The target was a DUF4440 domain-containing protein.

Target sequence: MKRFAILFTVILAFTSTVQAQTTEDSVKITINQLFEGMKNADTVLLKSAFTDDPILQTVATNKKKQVYIKSDKFKDFVKFIGDQKVGEADERVEFETIRIDGPLAMVWAPYQFYYKGKFHHCGVNSFQLVRIDNNWKIQYLIDTRQKDCNK

Starting nanobody, numbered sequentially along the chain: DVQLVESGGGLVQPGGSLRLSCAASGFTFGSAELGWFRQAPGKEREFIGAIRHSGGDIFYAVSEKGRFTISRDNSKNTLYLQMNSLRPEDTAVYYCAAVDSFFGVGDDYSYWGQGTLVTVSS

Modelled complex:
């Protein structure tokens, strides 16, 4: 009885792992659509990665070294990206952590941003995604930014 | 293209007042952190103060507290510097500057105006 139960547990764990990796790949696709939209100044692709009214924020620091939250309107971000030249806005990410609970995903993604072919800054993107009509959409993105990136 | 254009500089007597304007274009004005700087002859560029994006905090360099007031008018895409009780040591070229609206990092001002000269002299 115990040996038979162990075999069933291993089979179930294997199938769960495979399904989780496939679901993680679908989350990564949505996030990569954001960055491909940015790089190509493609506002249609960019918008496709988001819900209709997402929250965009940056953890920022003023001249007095005080931390505050900068909130951006999604419509303004879309327009700003559409005004860029193709190839100028190049964000490169690592998918360090992905957690999924049904239609909710969170992603912790360290990044390096290259602007006009040169290193500009780095930080971490923190994403919250929701699966709507079988498609992952970004509902919330908050990031940090720094110039000195000790890897 | 991002442009910042200062105006309102000129000759003013000690104790007088002057209002500088900075007209901004080519970016989303309400999302940008905007600041005022000055550079006296032979001196390094000096921070005066800044205003965060629309509805954000205003902060000043300690030395300028109480004489200068920063404001913004988003409907006109304009940043203002009201300077009161002017002194000869306030003589400088005054610059408007901005942190990039969506790619900016902290206090890294990447856009600069050409400057407007303020001369405080009798």
């Amino acid at each position: 009885m115990k040996r038979f139960a162990i075999l069933f547990t291993v089979i179930l764990a294997f199938t769960s792992t495979v399904q989780a990796q496939t679901t993680e790949d679908s989350v990564k696709i949505t996030i990569n659509q954001l960055f491909e939209g940015m790089k190509n100044a493609d506002t249609v692709l960019l918008k496709s990665a988001f819900t209709d009214d997402p929250i965009l924020q940056t953890v920022a620091t003023n001249k007095k070294k005080q931390v505050y939250i900068k909130s951006d309107k999604f419509k303004d971000f879309v327009k700003f990206i559409g005004d860029q030249k193709v190839g100028e806005a190049d964000e490169r990410v690592e998918f360090e952590t992905i957690r999924i609970d049904g239609p909710l995903a969170m992603v912790w993604a360290p990044y390096q941003f290259y602007y006009k072919g040169k290193f500009h800054h780095c930080g971490v993107n923190s994403f919250q995604l929701v699966r709507i009509d079988n498609n992952w959409k970004i509902q919330y993105l908050i990031d940090t930014r720094q110039k000195d990136c000790n890897k | 293209d991002v442009q910042l254009v200062e105006s309102g500089g000129g000759l003013v007597q000690p104790g007088g007042s002057l209002r500088l304007s900075c007209a901004a274009s080519g970016f989303t004005f309400g999302s940008a952190e905007l600041g005022w700087f000055r550079q006296a002859p032979g001196k390094e560029r000096e921070f005066i103060g800044a205003i965060r994006h629309s509805g954000g905090d205003i902060f000043y360099a300690v030395s300028e507290k109480g004489r200068f007031t920063i404001s913004r008018d988003n409907s006109k895409n304009t940043l203002y510097l009201q300077m009161n009780s002017l002194r000869p040591e306030d003589t400088a070229v005054y610059y408007c500057a901005a942190v990039d609206s969506f790619f900016g990092v902290g206090d890294d001002y990447s856009y600069w105006g050409q400057g407007t000269l303020v001369t405080v002299s009798s």

All structures and binding changes here came from a prediction model's assessment of the interface, not from experiments.

The first mutant, Phe102→Arg + Phe103→Pro, altered the binder's CDR3. Phe102 lay against target Asp72, Asp76, Phe77 and Phe80, with a backbone hydrogen bond to Arg145; Phe103 touched target Phe80, Ile81, Ala89, Phe113 and Tyr115. Predicted binding was weaker, so the starting design remained the incumbent. No reliable pose emerged. Charge and a constrained backbone may have suited this aromatic patch poorly.

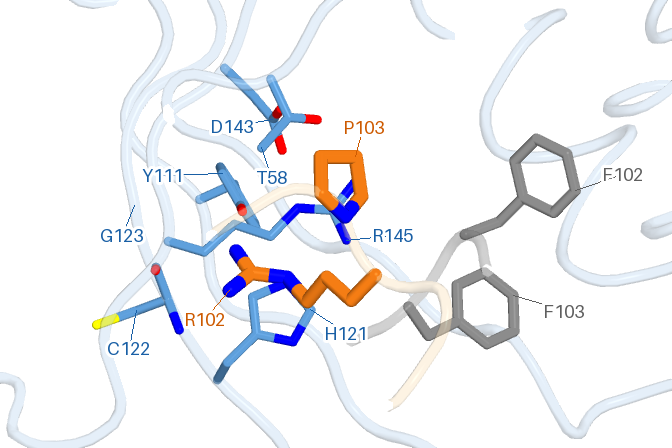
Phe102→Arg + Phe103→Pro overlaid on the earlier pose near target His121 and Arg145, with old side chains gray, new ones orange and target residues blue. Only one of the repeated predictions is pictured each time, with dashes for its possible hydrogen bonds; some don't hold up in repeat predictions, and the text doesn't count them.

Gly104→Ala added a methyl group where the CDR3 backbone hydrogen-bonded to target Arg145. Predicted binding was essentially unchanged, and the swap was set aside. The bond survived a shift in pose. Binder Arg52 gained a salt bridge to target Asp72 but approached the like-charged Lys70, while binder Thr28, Ser31 and Phe47 lost contacts. These changes may have cancelled out.

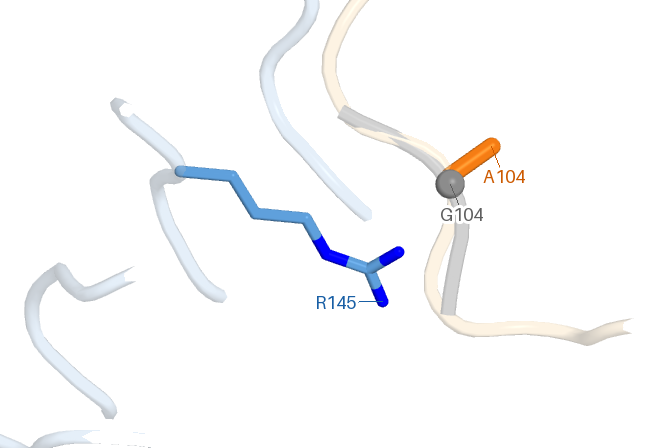
Gly104→Ala beside target Arg145.

Asp108→Asn + Tyr109→Asn replaced CDR3 residues that, respectively, formed a salt bridge with target Lys147 and rested on target Lys63. The pair was expected to hurt and was dropped. The binder could not be placed with confidence, perhaps because it had lost both charge and bulk near these lysines.

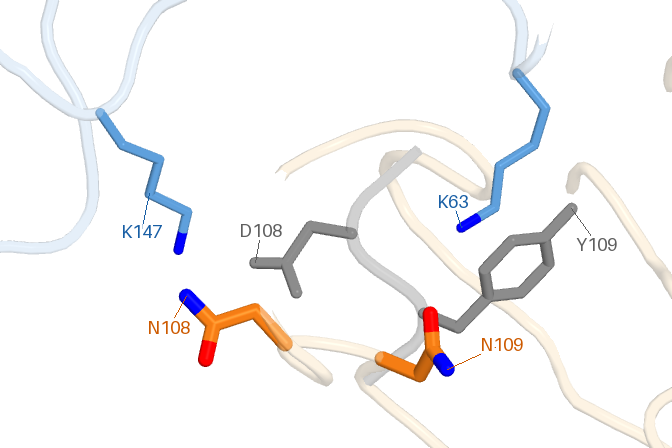
Asp108→Asn + Tyr109→Asn overlaid on the earlier pose, with target Lys63 and Lys147.

Phe102→Leu removed the ring lying against target Asp72, Asp76, Phe77 and Phe80. This mutant was inferior by the score, and its pose was uncertain. Hydrophobicity alone seemed insufficient: branched leucine may have fitted the target's phenylalanines less well than a flat ring.

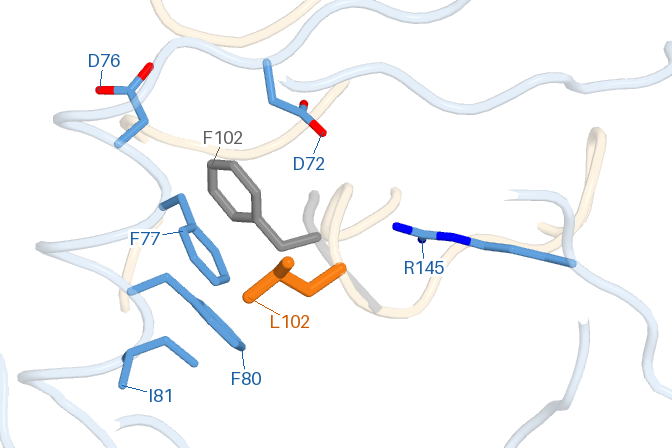
Phe102→Leu among target Asp76, Phe77 and Phe80.

Phe59→Ser + Phe102→Leu + Val105→Gln combined that swap with changes to CDR2's contact with target Asn62, Lys63 and Lys64, and to CDR3's contact with target His121, Arg145, Gln146 and Lys147. The result was expected to be a weaker binder than the incumbent. No dependable contacts were available. Leu102 could have sufficed to explain the decline, leaving the polar swaps unjudged.

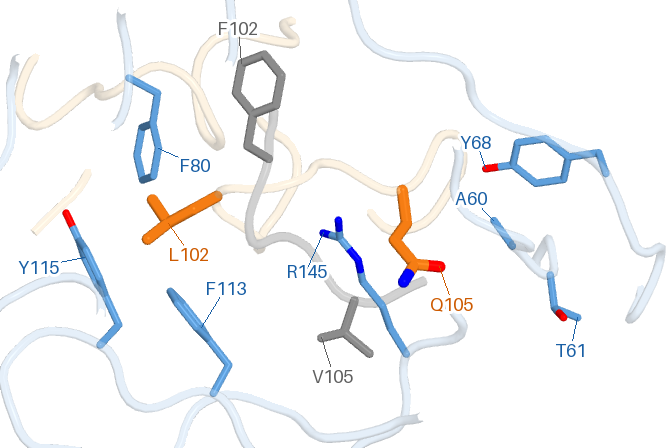
Phe102→Leu + Val105→Gln, with target Tyr68, Phe80 and Arg145.

Val105→Glu put an acid in place of the valine nestled against target His121, Arg145, Gln146 and Lys147. Predicted binding weakened, and no convincing pose was found. Despite the positive charges nearby, the site probably favored nonpolar packing over a carboxylate that would have to shed water.

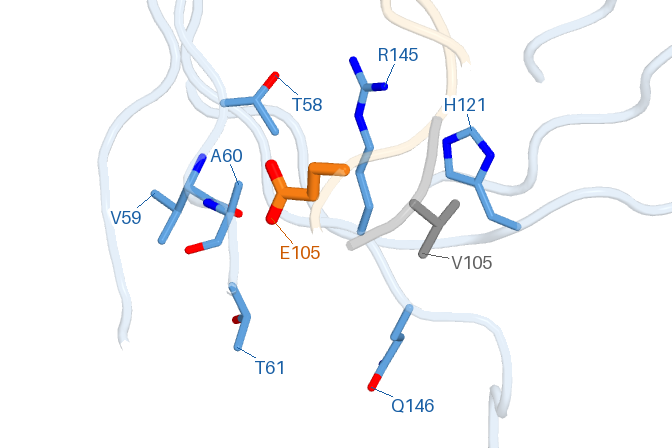
Val105→Glu overlaid on the earlier pose near target His121, Arg145 and Gln146.

Phe102→Met + Asp107→Glu changed the ring beside target Phe77 and Phe80, along with the CDR3 acid paired with target Lys63. The mutant was about level by the score, so the starting design stayed. In a shifted pose, Met102 kept most of the ring's contacts, while Glu107 traded the salt bridge for contact with target Asn62 and a hydrogen bond to Lys63's backbone. Flexible methionine may have fitted better than leucine, though Glu107 could have compensated.

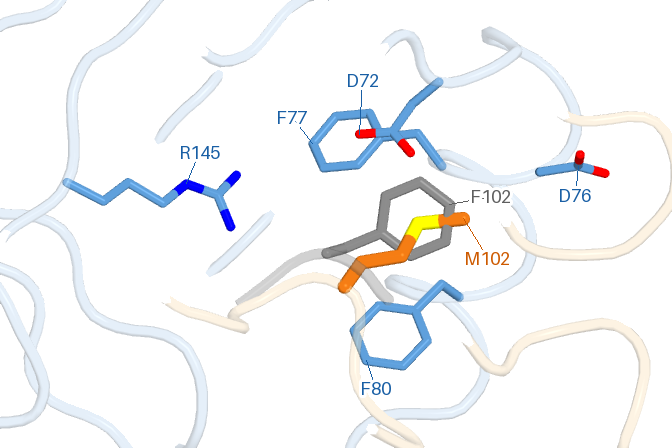
Phe102→Met beside target Asp76, Phe77 and Phe80.

Phe103→Leu trimmed the side chain touching target Phe80, Ile81, Ala89, Phe113 and Tyr115. Predicted binding was stronger, and this mutant became the incumbent. Leu103 kept the aromatic partners and exchanged Ile81 and Ala89 for target His120. As the pose shifted, binder Glu33 formed a salt bridge with target Lys70, binder Ser101 hydrogen-bonded to target Asp72, and binder Asp100 met target Phe80. The smaller residue probably allowed a seating that outweighed contacts lost by binder Thr28, Ser31 and Phe47.

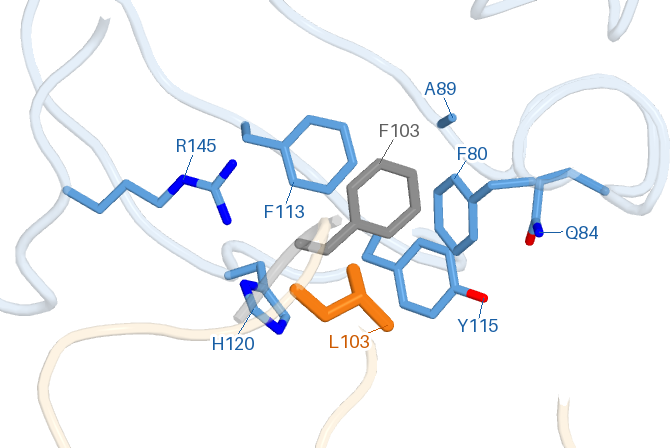
Phe103→Leu among target Phe80, Phe113, Tyr115 and His120.

Ala32→Tyr + Gly104→Ala changed a CDR1 residue without lasting target contact and the glycine bonded to target Arg145. Together they were expected to help, and both were kept. Ala104 preserved the backbone bond, Tyr32 made no steady contact, and binder Asp108 gained a salt bridge to target Lys63. Alanine alone had been neutral in the starting design, so the gain may have depended on Tyr32 shaping the loops or on the neighboring Leu103.

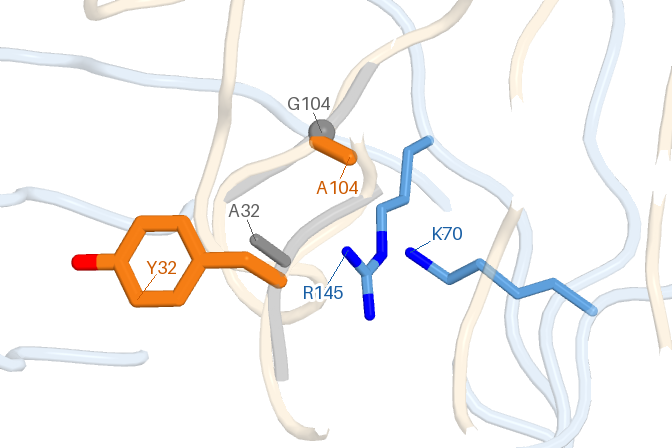
Ala32→Tyr + Gly104→Ala, with target Lys70 and Arg145.

His53→Arg lengthened a CDR2 residue that touched and hydrogen-bonded to target Asp72. By the score, it was inferior to the incumbent. Arg53 reached target Asp76 instead, bonding to its backbone. Binder Arg52 came close to target Lys70, and binder Asp108 lost its bridge to target Lys63. Losing Asp72 and crowding positive charges plausibly both contributed.

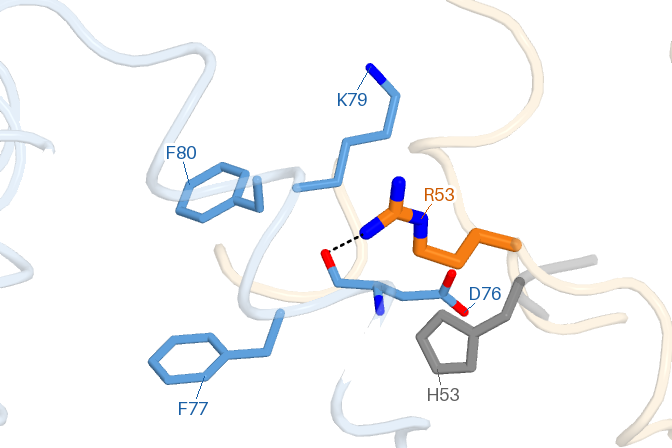
His53→Arg near target Asp76 and Lys79, with the old binder overlaid on the new pose.

Gly30→Tyr + Phe102→Val + Val105→Phe changed a CDR1 glycine grazing target Asp76, the ring beside target Phe77, and the valine against target His121 and Arg145. The combination was expected to hurt and was discarded. Tyr30 still only brushed Asp76. Val102 reached target Phe113 but lost Asp72 and Asp76, and Phe105 lost target His121. Poorer CDR3 packing was a likely cause, though no swap was isolated.

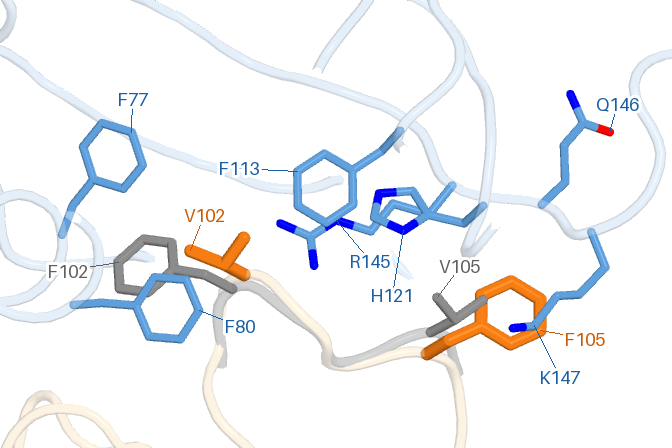
Phe102→Val + Val105→Phe, with target Phe77, Phe80, His121 and Arg145.

Arg52→His replaced the CDR2 arginine resting on target Lys70. Predicted binding hardly moved, and the incumbent stood. His52 hydrogen-bonded to the backbone of target Ser71, but the binder lost Phe102's bond to target Arg145 and Asp108's bridge to target Lys63, possibly an even trade.

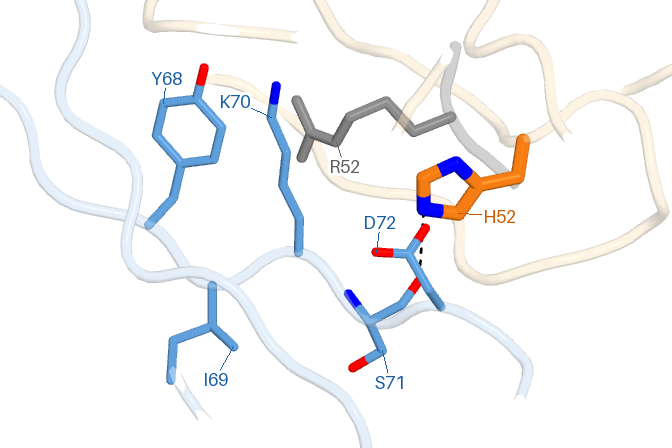
Arg52→His beside target Lys70 and Ser71.

Ala104→Trp placed a large ring on the residue whose backbone held target Arg145. This mutant was expected to be a weaker binder and was not kept. Trp104 retained the bond and touched target Ala60 and Lys70, while binder Asp108 lost target Lys63 and gained Lys147. The contacts did not clearly explain the decline; the bulk may have strained the loop.

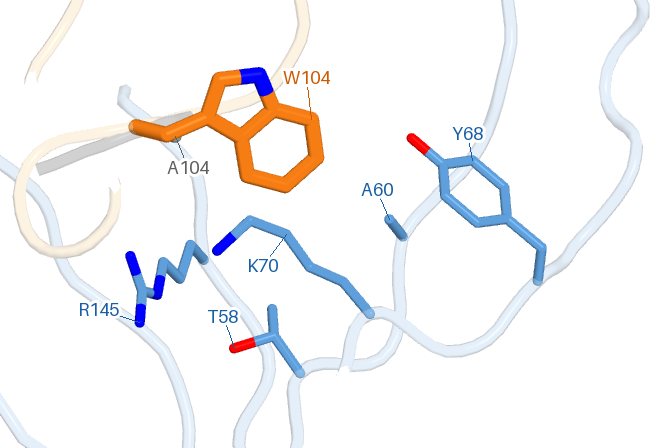
Ala104→Trp near target Ala60, Lys70 and Arg145.

Phe102→Asp + Val105→Glu put acids where the binder packed against target Phe77 and Phe80, and against target His121 and Arg145. Predicted binding was far weaker than the incumbent's, with no trustworthy pose. Charging both hydrophobic anchors probably removed much of their packing, consistent with the earlier result for Glu105 alone.

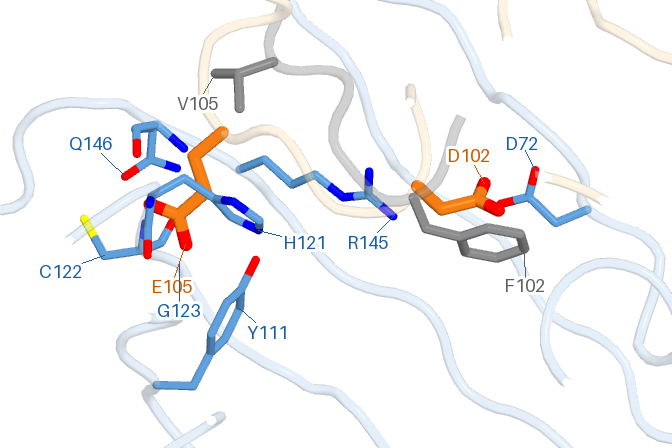
Phe102→Asp + Val105→Glu overlaid on the earlier pose, with target Asp72, His121 and Arg145.

Gly30→Ser + Asp57→Asn + Asp100→Asn spanned all three CDRs. The old residues, respectively, skimmed target Asp76, skimmed target Ser71 and lay on target Phe80. The mutant was superior by the score and became the incumbent. Asn100 stayed on Phe80, Asn57 brushed target Ile69, and Ser30 had no stable partner. Binder Arg52 and Ser101 gained hydrogen bonds to target Tyr68 and Lys70, respectively, and binder Phe59 met target Lys64. Shedding negative charge may have eased the approach to target Asp72 and Asp76, but the swaps were not separated.

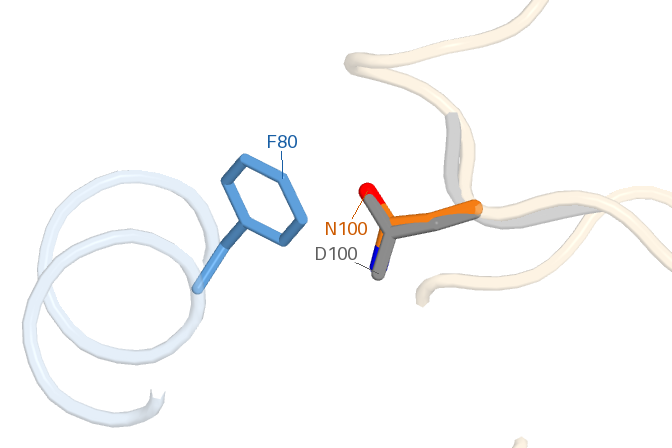
Asp100→Asn beside target Phe80.

Leu34→Met + Tyr109→Phe changed CDR1 and CDR3 residues that had no persistent target contact in the incumbent. The pair was expected to help and was carried forward. Neither new residue engaged the target steadily, but binder Asn57 settled against target Tyr68 and binder Asp108 bridged to target Lys63, while binder Thr28 left target Lys79. The effect was presumably indirect, perhaps through loop support.

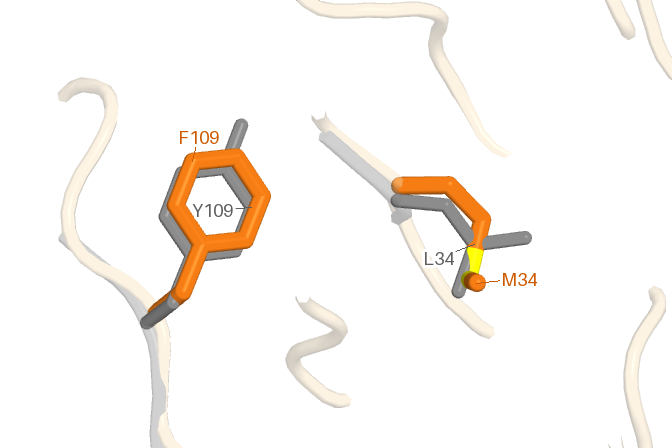
Leu34→Met + Tyr109→Phe, with no target residue near enough to draw.

That mutant was the best overall, with a confidently modelled interface and far stronger predicted binding than the start. It carried Gly30→Ser + Ala32→Tyr + Leu34→Met + Asp57→Asn + Asp100→Asn + Phe103→Leu + Gly104→Ala + Tyr109→Phe.

Final sequence: DVQLVESGGGLVQPGGSLRLSCAASGFTFSSYEMGWFRQAPGKEREFIGAIRHSGGNIFYAVSEKGRFTISRDNSKNTLYLQMNSLRPEDTAVYYCAAVNSFLAVGDDFSYWGQGTLVTVSS

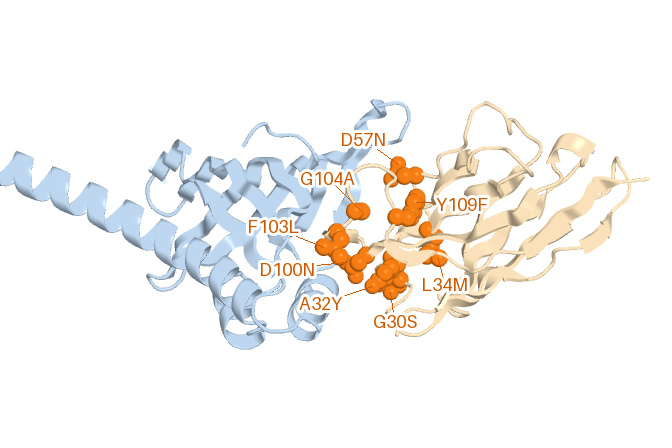
The final complex, with the target pale blue, the binder pale orange and side chains differing from the start as orange spheres.

The predictions favored a hydrophobic CDR3 core with carefully matched sizes: Phe102 against target Phe77 and Phe80, Leu103 among target Phe80, Phe113, Tyr115 and His120, a small residue at 104 with its backbone bonded to target Arg145, and Val105 against target His121 and Arg145. Polar contacts surrounded this core. Binder His53 and Ser101 hydrogen-bonded to target Asp72, binder Glu33 paired with target Lys70, and binder Asp108 paired with target Lys63 and Lys147. Neutral residues at 57 and 100, and the swaps outside the interface, were favored only as parts of combinations. The predictions argued against leucine at 102, glutamate at 105, tryptophan at 104 and arginine at 53, and against combinations that put charge or valine at 102 or asparagine at both 108 and 109.